Editing a minibinder against a Cloacibacillus HTH asnC-type protein

The starting design is a 64-residue minibinder that sets two helices against an HTH asnC-type domain-containing protein from Cloacibacillus. Every structure and effect described here comes from a model's prediction of the interface rather than from measurement.

Target sequence: MMRYDISPETDSIDIKIIEELTKNSKITCKDLSDRVNLSIPRVYERTKKLEERGIIAGYHAEIDLKKLGYGIHAFILVKTDKYVGDMFHTLKEMEYVHDLWVLSGEYHYMLEVYVKDISNLNNLAADLYSRIGRTQTVLVMEH

Starting design: GLTPRERRRRRLADRYLREARRLVEEEGTDDPPTRDVIRALLAAASILLTGEEFNKAAFEFNLQ

Residues numbered up to 64 below are the binder's, and higher numbers are the target's. The binder's first helix rests on Ile118, Asn122, Leu139 and Met141. Its second runs from Ala125, Ala126 and Tyr129 on a target helix, along the strand bearing Gln136, Thr137 and Leu139, to Met141. Each round is compared with the incumbent, the best design so far.

Round one puts asparagine in place of loop residue Asp31, which grazes Ala126, and isoleucine in place of second-helix Ala40, which grazes Thr137 and Leu139. Predicted binding is reduced, and the model cannot place the binder reliably. Isoleucine may crowd the strand.

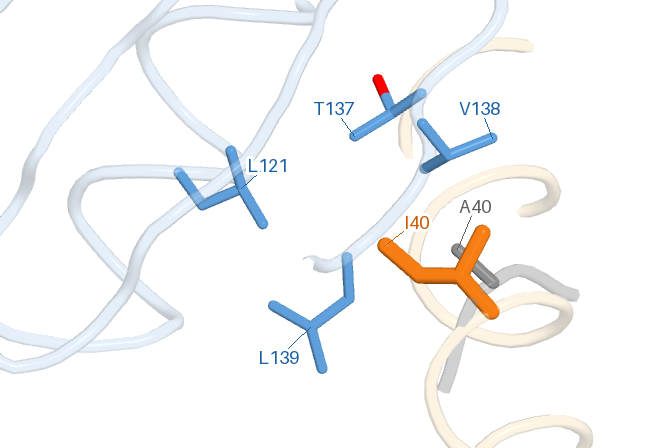
Isoleucine in place of Ala40 near Thr137 and Leu139, with the old side chain gray, the new one orange and target residues blue. Dashes in these pictures mark polar contacts in a single prediction; a bond that most other predictions lack is treated as absent in the text.

Round two tries leucine in place of Asp36, which lies against Gln136 and hydrogen-bonds to the Thr137 backbone, and tyrosine in place of Leu41, which contacts Ile118 and Leu139. Computed binding drops sharply, leaving no dependable pose. Leucine's side chain cannot hydrogen-bond, and tyrosine may overfill a hydrophobic site.

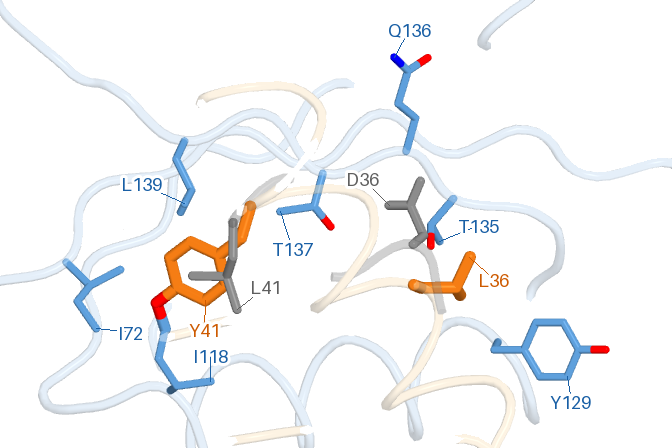
Leucine in place of Asp36 and tyrosine in place of Leu41, with Ile118, Gln136, Thr137 and Leu139.

Next come arginine in place of first-helix Glu19, which leans on Ile118, and glycine in place of Ala40. The calculation disfavors the pair and leaves the pose uncertain. Glycine may loosen the helix, though arginine could equally be responsible.

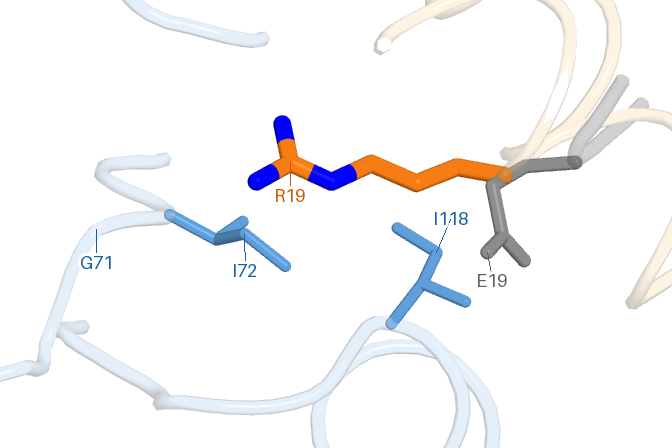
Arginine in place of Glu19, near Ile72 and Ile118.

Round four has tyrosine in place of Asp31 and leucine in place of Pro33, which nestles against Ala125, Ala126 and Tyr129. Predicted affinity falls steeply, with no trustworthy placement. Proline is compact and suits the start of a helix, so leucine may disturb both shape and fit.

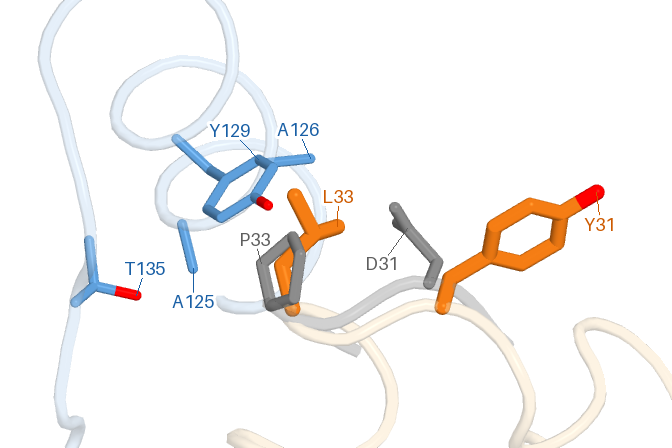
Leucine in place of Pro33 and tyrosine in place of Asp31, with Ala125, Ala126 and Tyr129.

Round five sets tyrosine in place of Asp36 and glutamate in place of Ala40, both facing the target's strand. This is predicted to impair binding severely, and the pose is again unresolved. Larger side chains may not fit here. The starting design remains the incumbent.

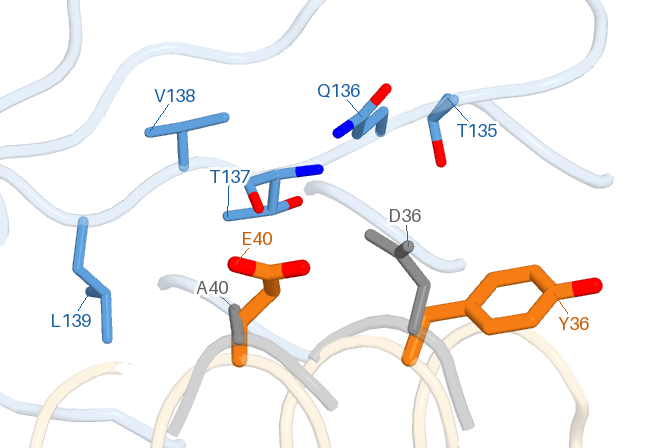
Glutamate in place of Ala40 and tyrosine in place of Asp36, beside Gln136, Thr137 and Leu139.

Round six brings tryptophan in place of Glu19, on Ile118, and serine in place of Asp31, beside Ala126. Predicted binding is improved, and both edits are kept. Trp19 spans Ile72 and Ile118, while Ser31 makes no lasting contact. Arg22 gains a salt bridge to Asp117, and Asp36 a hydrogen bond to Thr137. Covering two isoleucines with a broad ring plausibly helps, although serine's share is unknown.

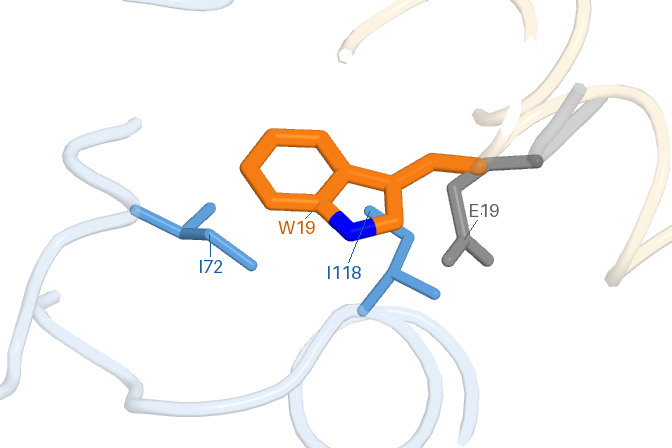
Tryptophan in place of Glu19, with Ile72 and Ile118.

Round seven uses methionine in place of both Pro33 and Val37, the latter loosely bordered by Ile118, Leu121, Asn122, Ala125 and Thr137. The calculation strongly disfavors the pair and yields no firm pose. Long, flexible side chains may be too much for this close-fitting stretch.

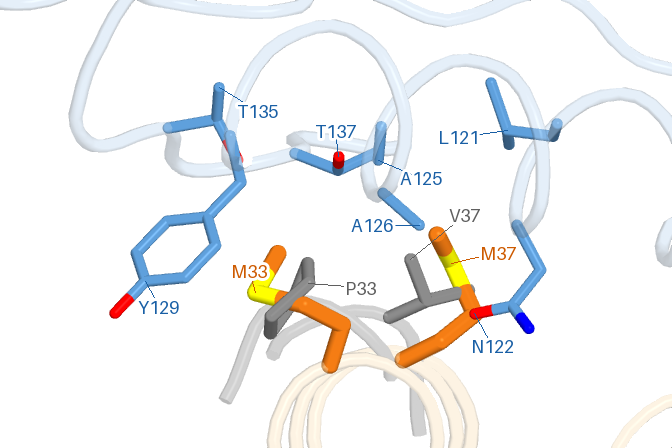
Methionine in place of Pro33 and Val37, with Leu121, Asn122, Ala125 and Tyr129.

Round eight puts glutamine in place of both Trp19, on the two isoleucines, and Arg22, the partner of Asp117. Predicted binding is essentially unchanged, so the incumbent stays. Gln19 holds only Ile118, but Gln22 and Glu26 hydrogen-bond to Ser119, and Val37 settles against Ile118. These gains may offset the lost ring and salt bridge.

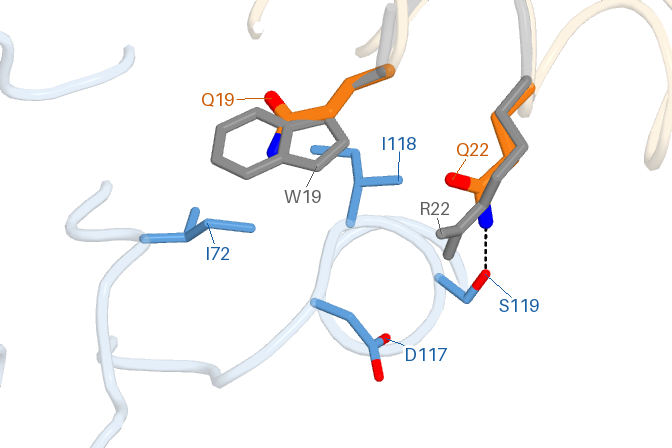
Glutamine in place of Arg22 and Trp19, with Ile72, Asp117, Ile118 and Ser119.

Round nine introduces arginine in place of first-helix Leu12, which has no stable contact, and isoleucine in place of the loosely fitting Val37. Predicted affinity rises, making this the incumbent. Arg12 hydrogen-bonds to the Met141 backbone and forms a salt bridge with Glu142, while Ile37 presses against Leu121, Asn122 and Thr137. Charge pairing or the extra methyl group may contribute, but neither is tested alone.

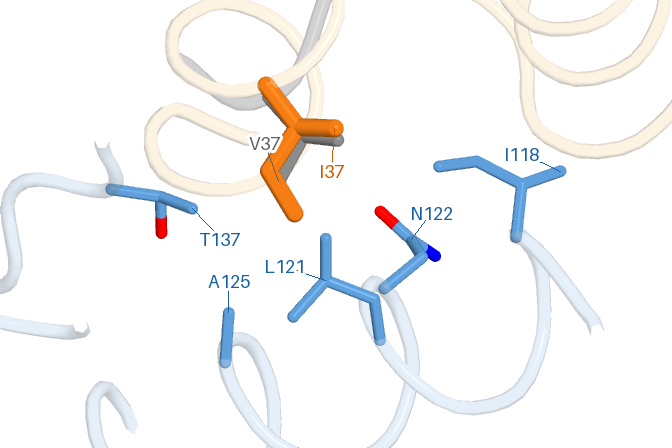
Isoleucine in place of Val37, among Leu121, Asn122 and Thr137.

Round ten tries asparagine in place of Arg22, paired with Asp117, and glutamate in place of Asp36, bonded to the Thr137 backbone. Computed binding goes down. Asn22 has no consistent partner, and Glu36 only skims Thr135, Gln136 and Thr137. Length seems to matter, with asparagine too short and glutamate too long despite its matching charge.

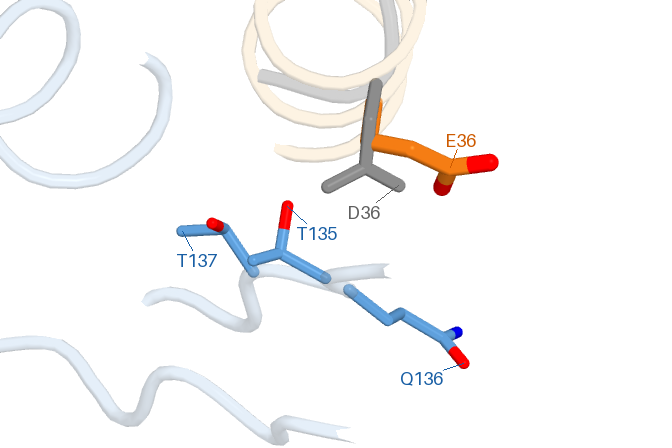
Glutamate in place of Asp36, beside Thr135, Gln136 and Thr137.

Round eleven has glutamate in place of Trp19, on Ile72 and Ile118, and alanine in place of Pro33, by Tyr129. Predicted binding is greatly reduced. Glu19 touches only Ile118, the Arg22 salt bridge disappears, and Ile37 trades Asn122 for Ala125. Ala33 keeps proline's partners, so any cost there may lie in lost rigidity. Glutamate may also sit poorly near the acidic Asp117.

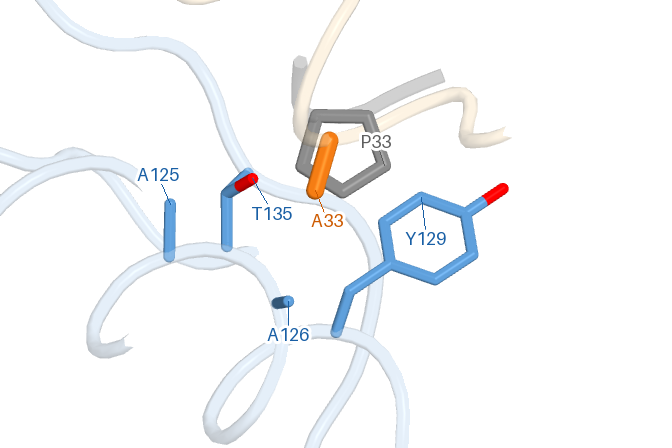
Alanine in place of Pro33, with Ala125, Ala126 and Tyr129.

Round twelve sets phenylalanine in place of first-helix Glu27, which brushes Asn122 and Asn123, and proline in place of Thr50, a loop residue without regular contact. The calculation favors the pair, and both are carried forward. Phe27 lies across Ser119, Asn122 and Asn123, and Glu26 hydrogen-bonds to Ser119. A flat ring can cover even polar side chains, which is a likely explanation. Pro50 stays off the target but could stiffen its loop.

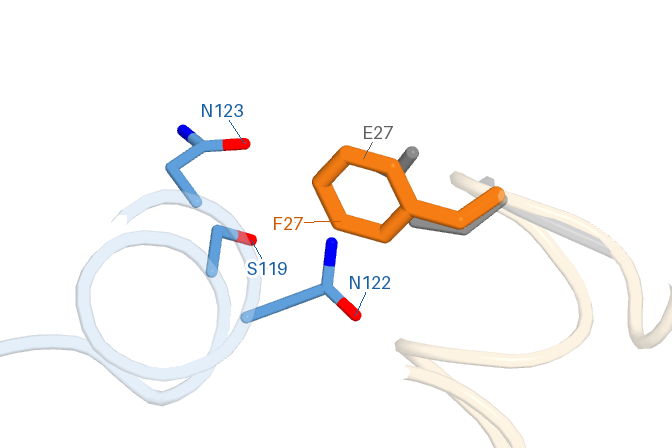
Phenylalanine in place of Glu27, with Ser119, Asn122 and Asn123.

Round thirteen uses glutamine in place of Phe27, on that polar patch, and leucine in place of second-helix Ala44, which meets Met141. Predicted affinity falls a long way. Gln27 scarcely reaches Asn122. Leu44 contacts both Leu139 and Met141, but Tyr16 loses Leu139. Lost ring coverage and crowding of the tyrosine may both count.

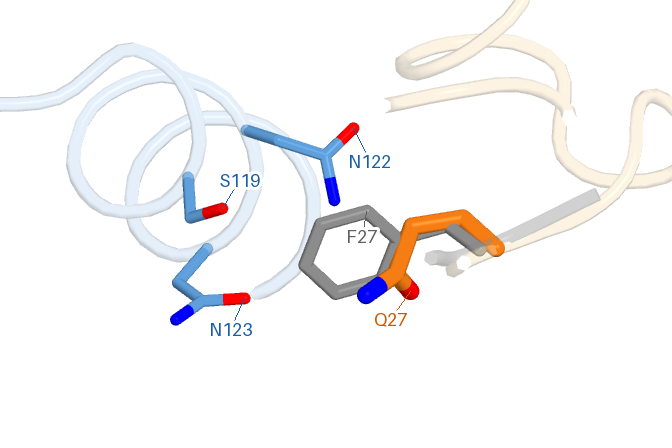
Glutamine in place of Phe27, with Ser119, Asn122 and Asn123.

Round fourteen brings phenylalanine in place of Trp19, on the isoleucines, and valine in place of Ala44, on Met141. These edits are predicted to impair binding. Phe19 retains both partners and Val44 adds Leu139, but Tyr16 now loses Met141. A larger residue at 44 again seems to displace the tyrosine, though the smaller ring could also matter.

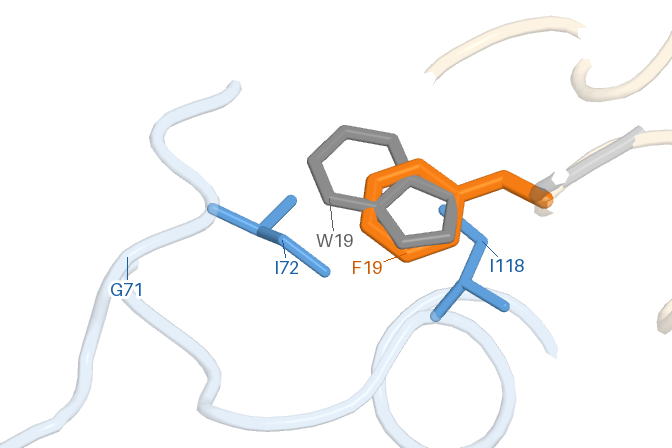
Phenylalanine in place of Trp19, with Ile72 and Ile118.

Round fifteen puts valine in place of both Arg12, bonded to Met141 and Glu142, and Ile37, against Leu121, Asn122 and Thr137. Computed binding holds about level, and the incumbent is retained. Val12 just reaches Glu142, and Val37 keeps Leu121 alone. The contacts do not explain this tolerance, which cautions against crediting those gained in round nine too firmly.

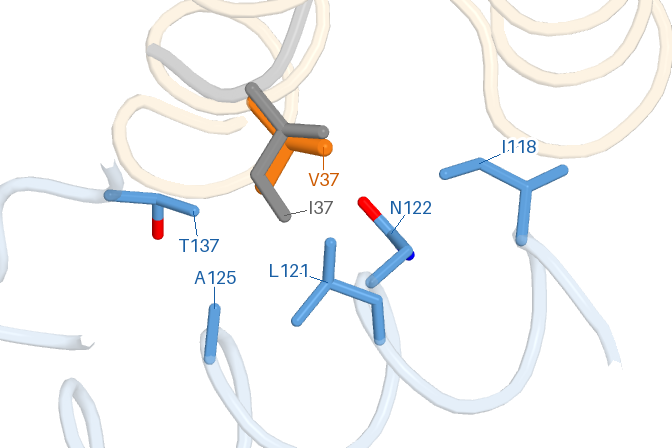
Valine in place of Ile37, with Leu121, Asn122 and Thr137.

Round sixteen tries asparagine in place of Phe27, over Ser119, Asn122 and Asn123, and histidine in place of Ala40, now resting on Leu139. The calculation heavily disfavors the result. Asn27 hydrogen-bonds to Asn122, Arg22 to Ser119, and His40 to the Thr137 backbone while touching Gln136 and Val138. Tyr16 loses Leu139, however, and the new bonds apparently cannot make up for lost packing.

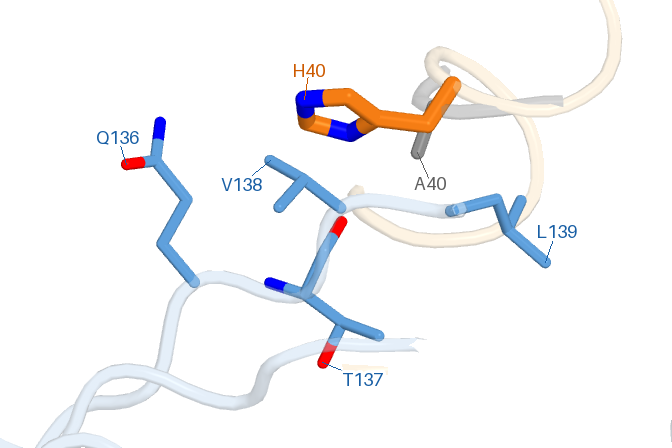
Histidine in place of Ala40, along Gln136, Thr137, Val138 and Leu139.

The best design is that of round twelve, carrying Arg12, Trp19, Phe27, Ser31, Ile37 and Pro50. Its predicted binding is far better than the start's, and its interface is modelled with confidence.

Final design: GLTPRERRRRRRADRYLRWARRLVEEFGTDSPPTRDIIRALLAAASILLPGEEFNKAAFEFNLQ

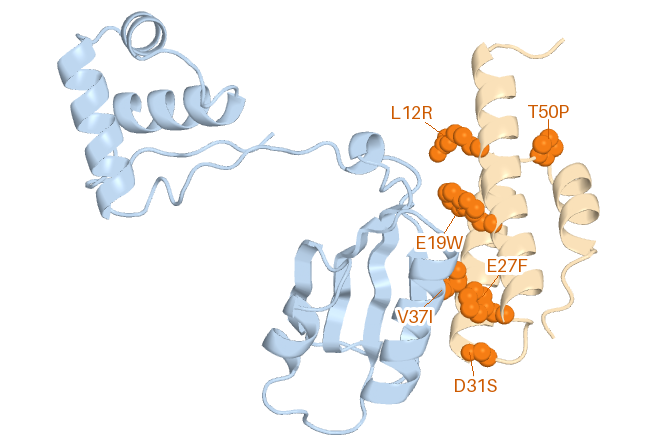
The final complex, with the target pale blue, the binder pale orange and side chains that differ from the start as orange spheres.

The predictions favor hydrophobic coverage of the target's Ile118, Leu139 and Met141, supplied by the binder's Tyr16, Leu23, Leu41, Ile47 and Leu48. They favor tryptophan at 19 over the isoleucines, phenylalanine at 27 over the asparagines, and isoleucine or valine at 37. Around the edge, Thr34 bonds to Asn122 and Glu26 to Ser119, while Arg12 and Arg22 meet acidic residues, although both arginines, like Trp19, can be replaced in some combinations.

The second helix appears to need compact residues: proline at 33 against Tyr129, aspartate at 36 reaching the Thr137 backbone, and alanine at 40 and 44. Since all edits came in pairs, these preferences are inferences, but the predictions argue against adding bulk at those four positions, crowding Tyr16, or trading the ring at 27 for a polar side chain.